# Reshaping an antibody interface with ribosomal protein uL18

The starting design was an antibody Fv modelled against uL18, a protein of the large ribosomal subunit. Its heavy chain lay across the target's strands, while its light chain reached toward neighbouring loops and helices.

Target sequence: MKQTRTAARQSRHQRIRRKVKGTSDRPRLAVFRSHQHIYAQVIDDTRHHTLVAASSLEPELRQKLGKGSTCAASIAVGRLIAERAKAAGIERVVFDRGGNIYHGRVKALADAAREGGLDF

Starting design: VH: EVQLVQSGAEVKKPGESLKISCKGSGYSPDINLDGWVRQMPGKGLEWMGLIQIELSAAEYSPSFQGQVTISADKSITTAYLQWSSLKASDTAMYYCARMSKGGTGRYDSWGQGTLVTVSS VL: DIVMTQTPLSSPVTLGQPASISCRSSQSLLDEDGDTVLSWLQQRPGQPPRLLIYEASNRASGVPDRFSGSGAGTDFTLKISRVEAEDVGVYYCMQGVQAPSTFGGGTKVEIK

Predicted structure:
């Protein structure tokens, strides 16, 4: 049995998503991908509180990048979320890819965040 | 599920300012990306822009850049649409919509609409 | 801006019969990840828009299976297999591939 790319995409959308939780000690790095931009948040799920966030929608990143839908934009957001997390005293996170495949823009963001010093 | 509740209908004169709101409720703690859509009487839908509430980072359609302000108050999970000086041509229904988790440019939740009437 | 062209403008349909709505974009709606960024919205009379289909062919939560979407590249179709009274309204396609997001002009579905 051979699974096509279209079938794999449909399977992702139909699957019941596992819930990833963060704590105060190891908050959740959540990635949200739109077709025009990419977003990252570090969340303390015990308090329903976003500790830091970064996005290609931010004016300074938009000015540098032009387009928010690229892997270059994802790298920039990954670096920025890591920088902001470190400034907030956060070193360790639990990665939540939000049901996206670890590929393309999501992978680019995650790799950049690791290179920026986040442990996950 | 996310519920979006918009502020009530407004009757204004040309030149007056106005700020309308879209408040999110329900269980959605981590991604708050709200779009604004105009529908002129008897006409179709026009995308005005969107905002990431946590960062107050907004993007505008070129047709609306400089014509309106999109802003947010993250402490109450609320997005705003604001005019400094209304025109009769601003008479329309205004909808807010929240982009779904997974970031596909899909707006799963829509507010009930705010009718703005501007007449001399 | 990506221009979205819908046909027909009006689709009067006998109750229980199929309806088909076409949407054509001026540019490909395929994004960098290989996803097609085309949504279909339904607006019933006096109501806000409602998401029916996303990524060309995926039904949103709670949407009956009589609604189906298909297409790729620049050509897309929304089909209603058997039109019911509650399906009366205006249907819009929408692209989210690039800002500004743009909508088709709408197709009014009505019972004749």
């Amino acid at each position: 049995m051979k699974q096509t790319r279209t079938a794999a995409r449909q399977s992702r959308h139909q699957r019941i998503r596992r819930k990833v939780k963060g704590t105060s000690d190891r908050p959740r790095l959540a990635v949200f991908r739109s077709h025009q931009h990419i977003y990252a948040q570090v969340i303390d799920d015990t308090r329903h509180h976003t500790l830091v966030a970064a996005s290609s929608l931010e004016p300074e990143l938009r000015q540098k990048l032009g387009k928010g839908s690229t892997c270059a934009a994802s790298i920039a957001v990954g670096r920025l979320i890591a920088e902001r997390a470190k400034a907030a005293g956060i070193e360790r996170v639990v990665f939540d890819r939000g049901g996206n495949i670890y590929h393309g823009r999501v992978k680019a963001l995650a790799d950049a965040a690791r290179e920026g010093g986040l442990d996950f | 599920e996310v519920q979006l509740v918009q502020s009530g209908a407004e009757v204004k004169k040309p030149g007056e300012s106005l700020k309308i709101s879209c408040k999110g409720s329900g269980y959605s703690p981590d991604i708050n990306l709200d779009g604004w859509v105009r529908q002129m009487p008897g006409k179709g839908l026009e995308w005005m822009g969107l905002i990431q509430i946590e960062l107050s980072a907004a993007e505008y359609s070129p047709s609306f850049q400089g014509q309106v302000t999109i802003s947010a108050d993250k402490s109450i999970t609320t997005a705003y649409l604001q005019w400094s000086s209304l025109k009769a041509s601003d008479t329309a229904m205004y909808y807010c919509a929240r982009m779904s988790k997974g970031g596909t440019g899909r707006y799963d939740s829509w507010g009930q609409g705010t009718l703005v009437t501007v007449s001399s | 801006d990506i221009v979205m062209t819908q046909t027909p403008l009006s689709s009067p349909v006998t109750l229980g019969q199929p309806a088909s709505i076409s949407c054509r974009s001026s540019q490909s709606l395929l994004d960098e990840d290989g996803d097609t960024v085309l949504s279909w919205l339904q607006q019933r009379p006096g109501q806000p828009p409602r998401l029916l289909i996303y990524e060309a062919s995926n039904r949103a939560s709670g949407v009956p299976d009589r609604f189906s979407g298909s297409g790729a590249g620049t050509d897309f179709t929304l089909k209603i297999s058997r039109v019911e009274a509650e399906d009366v309204g205006v249907y819009y396609c929408m692209q989210g591939v690039q800002a500004p997001s743009t909508f088709g002009g709408g197709t009014k579905v009505e019972i004749k």

Every structure and every effect on binding described here was a computational prediction, and none was measured. Residues are numbered sequentially along each chain, without an antibody numbering scheme.

Heavy-chain Ile31, Leu33, Met99 and Lys101 gathered around target Phe32. In CDR-H2, Gln52 rested against target Tyr39, and Leu55 lay along target Ala53, Ala54 and Ser55. Charge pairs flanked this patch: heavy-chain Asp30 formed a salt bridge with target Arg28, and light-chain Asp33 and Asp35 between them engaged target Arg9, Arg33 and Arg105. Each candidate was built on, and compared with, the working design, meaning the best design up to that point.

## CDR-H2 beside target Leu57 and Thr50

The sequence containing heavy-chain A57P + light-chain V97K was predicted to bind about as tightly as the starting design. Heavy-chain Ala57 had leaned on Leu57 in a target loop, which proline only grazed. In CDR-L3, lysine was as marginal a neighbour of target His35 as valine had been. Elsewhere, heavy-chain Trp47 and Leu55 picked up target His35 and Tyr39 respectively, while heavy-chain Glu54 left target Thr50. These changes may have balanced out, and neither substitution was kept.

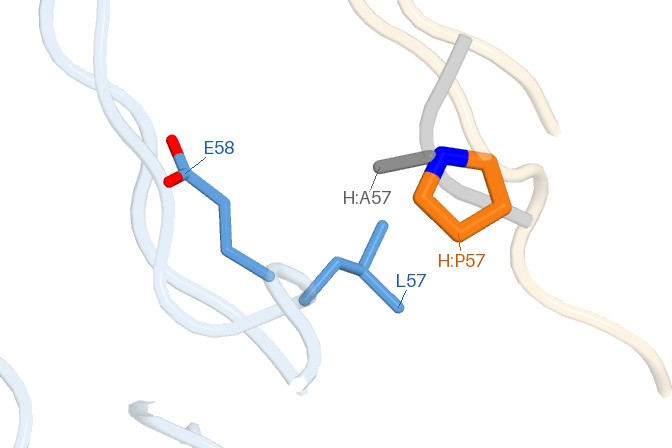
Heavy-chain A57P beside target Leu57 and Glu58, with the old side chain in gray, the new one in orange and the target's residues in blue. Each close-up shows one of several predicted models, with close polar atoms joined by dashes; the discussion ignores those that don't recur across predictions.

I'd call heavy-chain E54D neutral for predicted binding. Aspartate kept the negative charge on a shorter side chain, stayed against target Thr50 and added a hydrogen bond to target Gln41. However, light-chain Asp35 lost its salt bridge to target Arg33, possibly offsetting the local gain. Glutamate stayed in the working design.

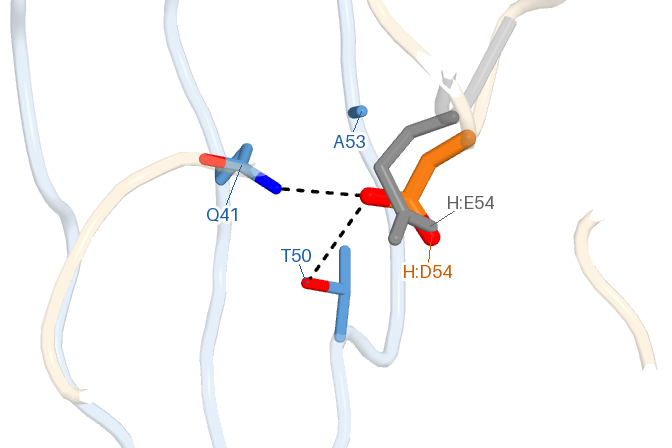
Heavy-chain E54D with target Gln41, Thr50 and Ala53.

## The loops around target Arg33

For the heavy-chain R106G + light-chain D31G variant, the computed affinity held steady. Heavy-chain Arg106, in CDR-H3, had no lasting contact with the target, and light-chain Asp31, in CDR-L1, only brushed target Arg33 and Arg105. Neither glycine engaged the target, although heavy-chain Glu54 gained contact with target Gln41. The two charged side chains apparently contributed little in this pose, and the candidate was set aside.

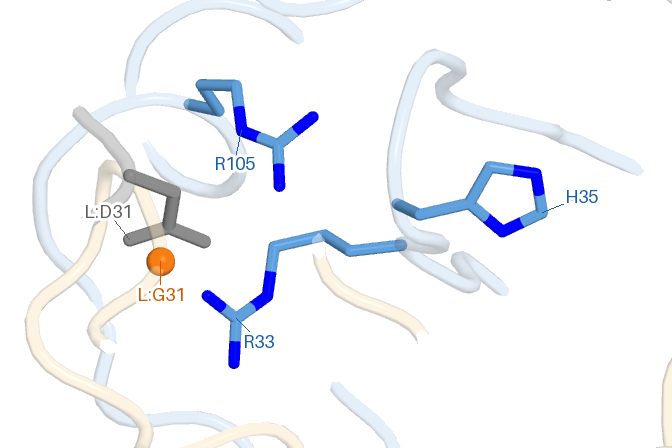
Light-chain D31G with target Arg33, His35 and Arg105.

In this binder, heavy-chain Y27T + T104Q did not appreciably alter predicted binding. Replacing the large ring of Tyr27 in CDR-H1 with threonine removed its contact with target His48. In CDR-H3, the longer glutamine settled against target Arg33 and Ser34, which Thr104 had hardly reached, and heavy-chain Leu50 met target His35. Contact was seemingly traded from one area to another, and neither substitution was carried forward.

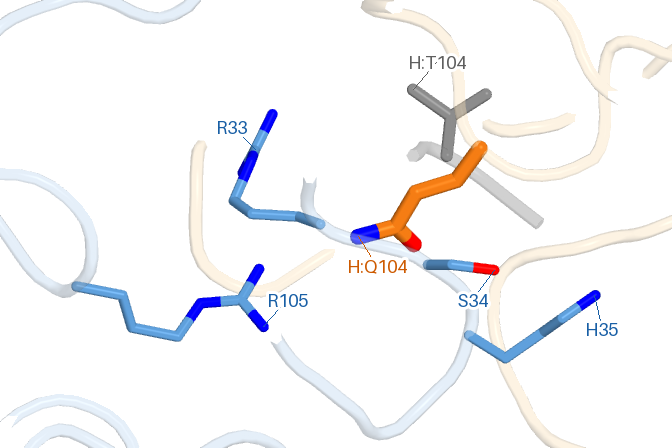
Heavy-chain T104Q with target Arg33, Ser34, His35 and Arg105.

## CDR-H2 over target Tyr39 and Gln41

The complex with the binder bearing heavy-chain Q52F was predicted to be tighter than with the working design. Gln52 had rested on target Tyr39 alone. Phenylalanine kept that contact and spread onto target Gln41, Ala53 and Ser55. A broad, rigid ring probably covered this strand surface better than a flexible amide could. The candidate became the working design.

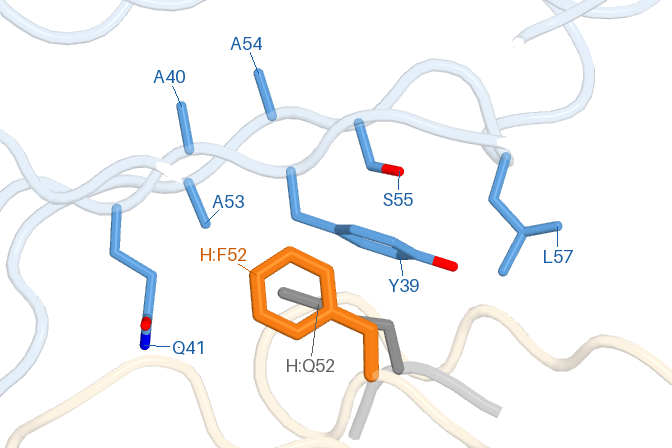
Heavy-chain Q52F with target Tyr39, Gln41, Ala53, Ser55 and their neighbours.

The heavy-chain F52Y + R106N variant's predicted affinity for the target increased. Tyrosine stayed against target Tyr39, Gln41 and Ser55, gave up Ala53 and formed a hydrogen bond to Gln41. Heavy-chain Arg106 had by now been skimming target His13, whereas asparagine made no stable contact. The pose also shifted, and heavy-chain Glu54 came against target Gln41. The hydrogen bond was a plausible cause, but this candidate alone could not separate the two substitutions. Both entered the working design.

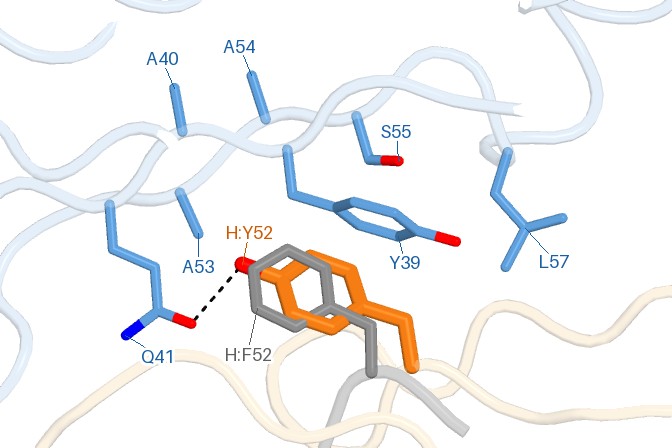
Heavy-chain F52Y with target Tyr39, Gln41, Ala53, Ser55 and their neighbours.

The sequence containing heavy-chain Y52F bound the target more loosely in the prediction. Phenylalanine regained target Ala53 but could not hydrogen-bond to Gln41, and heavy-chain Pro29 lost contact with target His48. Because heavy-chain Asn106 remained, this reversal isolated the tyrosine hydroxyl and suggested that the site favoured a ring with a polar tip. Tyr52 was retained.

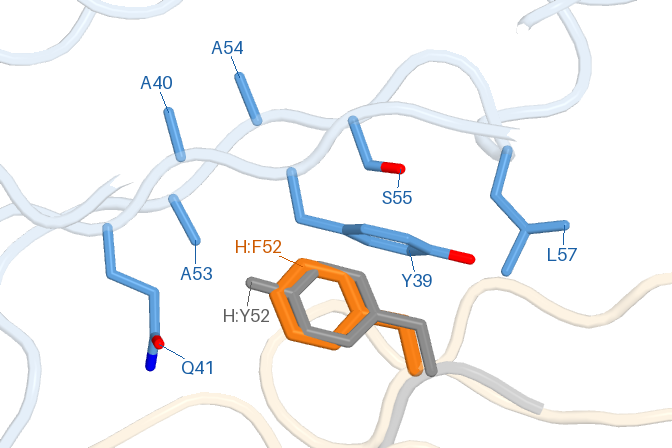
Heavy-chain Y52F with target Tyr39, Gln41, Ala53, Ser55 and their neighbours.

I'd call heavy-chain E54P a loser for predicted binding. Glutamate had lain against target Gln41 and Thr50, while proline made only glancing contact with Gln41 and Ala53. The change spread to CDR-H1: Pro29 gained a backbone hydrogen bond to target Gln41, but Ile31 lost target Ala30 and Val31, and Leu33 lost target Phe32. Since the shorter aspartate had been tolerated earlier, proline's constrained backbone or lack of charge was a likelier cause than length alone. The substitution was dropped.

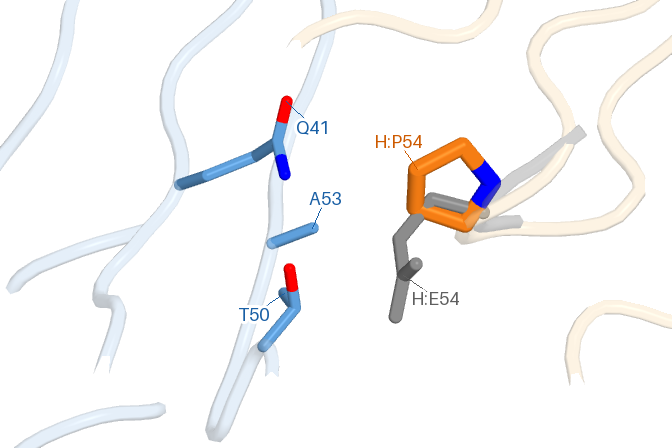
Heavy-chain E54P with target Gln41, Thr50 and Ala53.

## CDR-L1 and the heavy-chain contacts on the strands

For the light-chain E32A variant, the modelled affinity stayed about level. In the working design, this CDR-L1 glutamate only skirted target Lys67, Ser69 and Thr70, and alanine had no persistent contact. Despite the nearby lysine, the negative charge appeared to add little. The working design was unchanged.

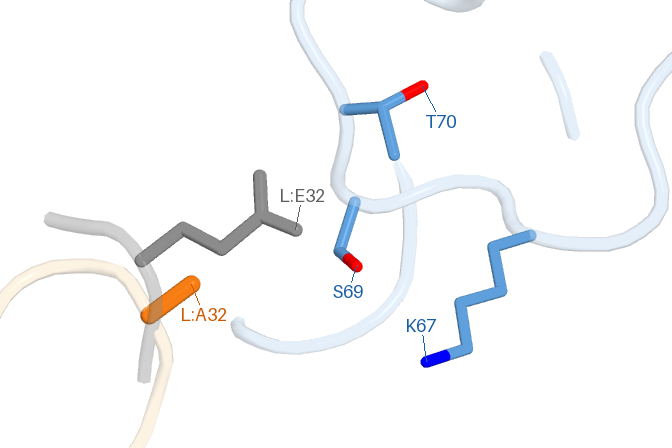
Light-chain E32A with target Lys67, Ser69 and Thr70.

In this binder, heavy-chain Y52D + light-chain V37L sharply reduced predicted binding. Aspartate still touched target Tyr39 but lost Ser55 and Gln41, including the hydrogen bond. In CDR-L1, leucine sat less snugly against target His35 than valine had. Heavy-chain Glu54 also left target Gln41, and new contacts from heavy-chain Ile31 to target Ala40 and heavy-chain Leu55 to target Ser55 did not compensate. Putting a small charged group in the ring's place was probably costly, since charges resist being shielded from water, though the light-chain substitution may have shared the blame. Both were discarded.

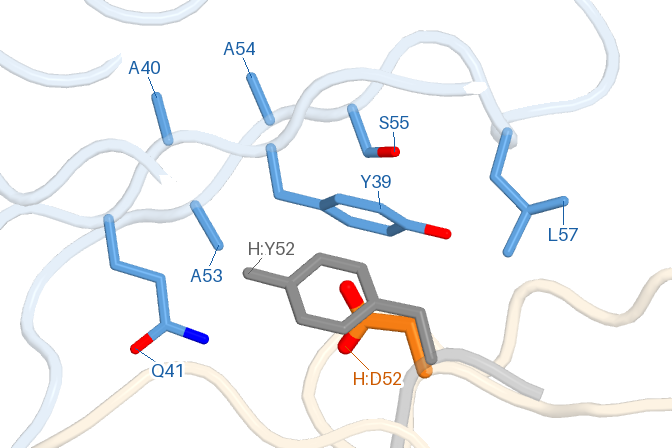
Heavy-chain Y52D with target Tyr39, Gln41, Ala53, Ser55 and their neighbours.

The complex with the binder bearing heavy-chain Y52L + E54Y was expected to be looser than with the working design. Leucine reached only target Tyr39, and the new tyrosine lay on target Thr50 and Ala53, so neither position held Gln41. Heavy-chain Ile31 lost target Ala30, Val31 and Phe32, although backbone hydrogen bonds appeared from heavy-chain Pro29 to target Gln41 and from light-chain Gly34 to target Arg5. A hydrophobic side chain at position 52 with a ring further along the loop apparently could not replace the original pair. Neither substitution was kept.

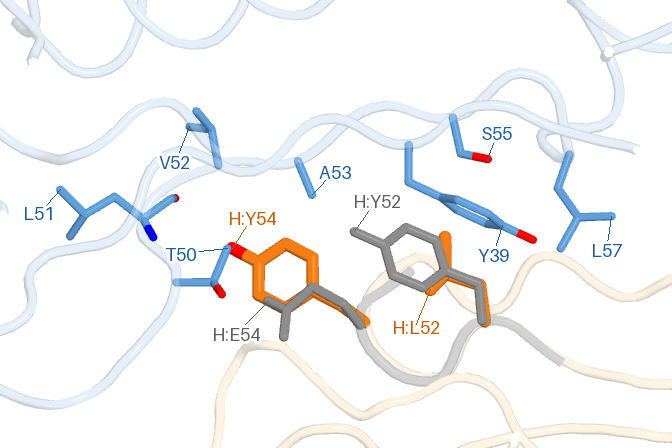
Heavy-chain Y52L + E54Y with target Tyr39, Thr50, Ala53, Ser55 and their neighbours.

The heavy-chain L33I variant's computed affinity was maintained. In CDR-H1, isoleucine nestled against target Phe32 and Tyr39 as leucine had. These aromatic residues seemed to accept either branching pattern in a hydrophobic side chain of this size. Leucine stayed in the working design.

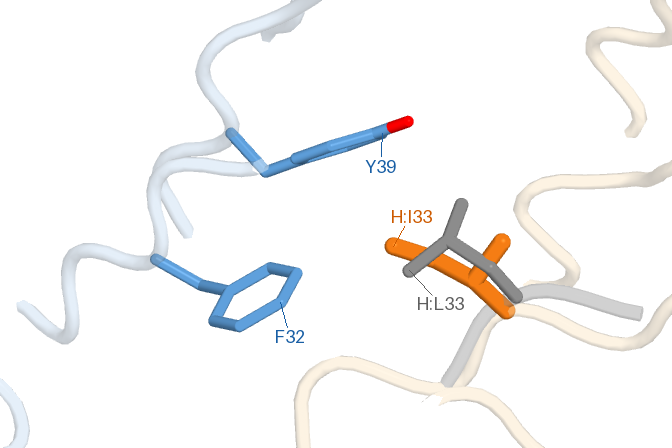
Heavy-chain L33I with target Phe32 and Tyr39.

## Backbone contacts at target Arg62, Ser69 and Gln36

The sequence containing heavy-chain A58T + light-chain E32S was predicted to bind more tightly. In CDR-H2, threonine preserved alanine's backbone hydrogen bond to Arg62 on a target helix. In CDR-L1, serine replaced the glutamate's faint contacts with a hydrogen bond to the backbone of target Ser69. Heavy-chain Ile31 also gained target Ala40.

Since light-chain E32A had been neutral, removing the glutamate was unlikely to be the whole explanation, and a short hydroxyl-bearing side chain may have suited this target loop. Neither substitution was tested alone, however, so the credit belonged to the pair. Both joined the working design.

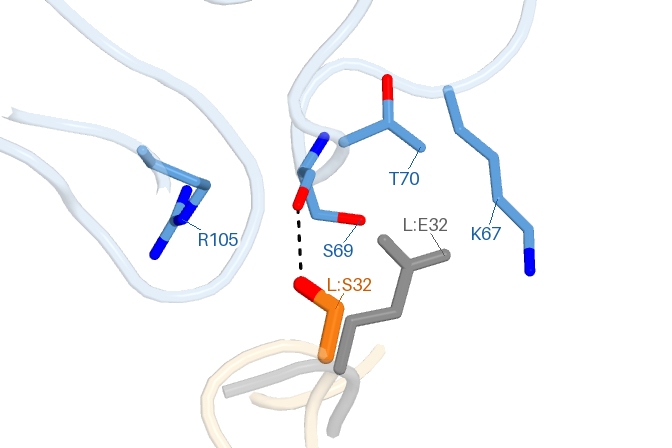
Light-chain E32S with target Lys67, Ser69, Thr70 and Arg105.

I'd call light-chain A99N neutral for modelled binding. This CDR-L3 position made a backbone hydrogen bond to target Gln36 with either residue, consistent with a contact that depended little on the side chain. Heavy-chain Pro29 gained a backbone hydrogen bond to target Gln41 and contact with Ile43, and heavy-chain Glu54 reached target Ala53. The contacts did not explain why these additions brought no benefit. Alanine was retained.

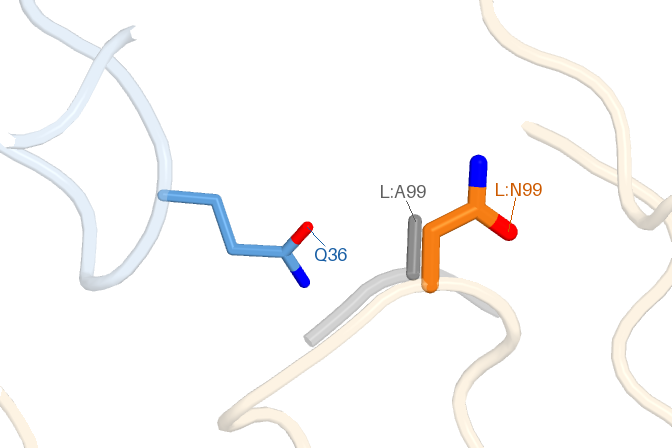
Light-chain A99N with target Gln36.

## CDR-H3 and CDR-H1 around target Phe32

For the heavy-chain M99Q + G105A variant, the predicted affinity declined. Met99 had pressed against target Phe32, whereas the more polar glutamine only grazed Phe32 and Ser34. The new alanine met target Ser34, where glycine had merely brushed His35, and light-chain Asp31 gained a salt bridge to target Arg33. Between the two substitutions in CDR-H3, however, Lys101 lost its hold on target Ala30, Val31 and Phe32. Either the added polarity or the loss of glycine's flexibility could have disturbed this patch. Neither substitution was carried forward.

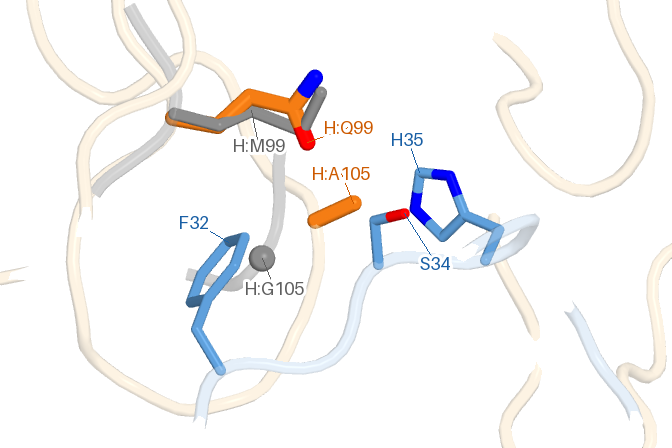
Heavy-chain M99Q + G105A with target Phe32, Ser34 and His35.

In this binder, heavy-chain I31W reduced computed binding. Ile31 had fitted across target Ala30, Val31 and Phe32 on one strand and Tyr39, Ala40 and Gln41 on the next. Tryptophan managed only contact with Phe32 and a backbone hydrogen bond to Gln41. Heavy-chain Pro29 gained target Ile43 and backbone hydrogen bonds to Gln41 and Thr50, but heavy-chain Leu33 lost target Phe32, and heavy-chain Lys101 lost target Ala30 and Val31. The indole was probably too bulky for a space that isoleucine already filled, and isoleucine stayed.

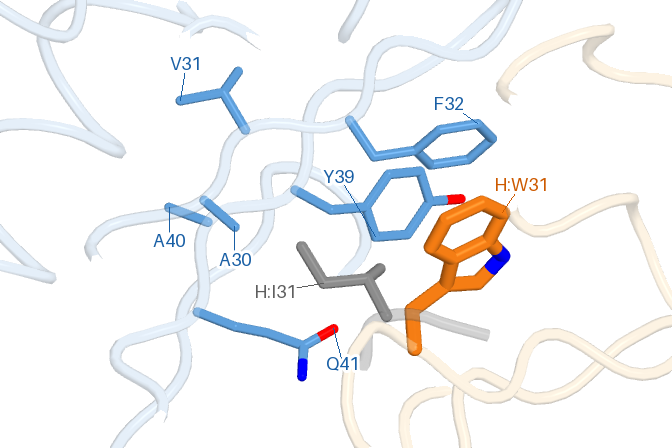
Heavy-chain I31W with target Ala30, Val31, Phe32, Tyr39, Ala40 and Gln41.

## The interface as a whole

The best design overall carried heavy-chain Q52Y + A58T + R106N and light-chain E32S. It was predicted to bind far better than the starting design, and its interface was modelled with confidence.

Final design: VH: EVQLVQSGAEVKKPGESLKISCKGSGYSPDINLDGWVRQMPGKGLEWMGLIYIELSATEYSPSFQGQVTISADKSITTAYLQWSSLKASDTAMYYCARMSKGGTGNYDSWGQGTLVTVSS VL: DIVMTQTPLSSPVTLGQPASISCRSSQSLLDSDGDTVLSWLQQRPGQPPRLLIYEASNRASGVPDRFSGSGAGTDFTLKISRVEAEDVGVYYCMQGVQAPSTFGGGTKVEIK

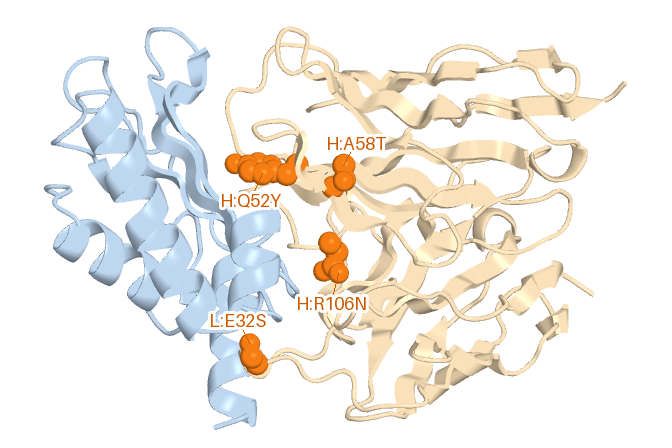
The whole final complex, with the target in pale blue, the binder in pale orange and the side chains that differ from the start as orange spheres.

The predictions favoured a binder that covered the target's strands with closely fitting side chains. Heavy-chain position 52 did best with an aromatic ring, especially a tyrosine that lay on target Tyr39 and hydrogen-bonded to Gln41. Around target Phe32, they favoured medium-sized hydrophobic residues: heavy-chain Ile31, leucine or isoleucine at 33, and probably Met99. Heavy-chain Lys101 lay over the same patch and formed a salt bridge with target Asp96.

The surrounding contacts were more polar. Heavy-chain Asp30 and light-chain Asp33, Asp35 and Glu55 paired with target arginines, although these positions were never varied. Heavy-chain position 54 accepted either acidic residue, and light-chain Ser32 was favoured together with heavy-chain Thr58.

The predictions argued against tryptophan at heavy-chain 31, proline at heavy-chain 54, the heavy-chain M99Q + G105A pair, and combinations that removed the ring at heavy-chain 52. New contacts elsewhere did not make up for a poorer modelled fit over target Phe32 and Gln41.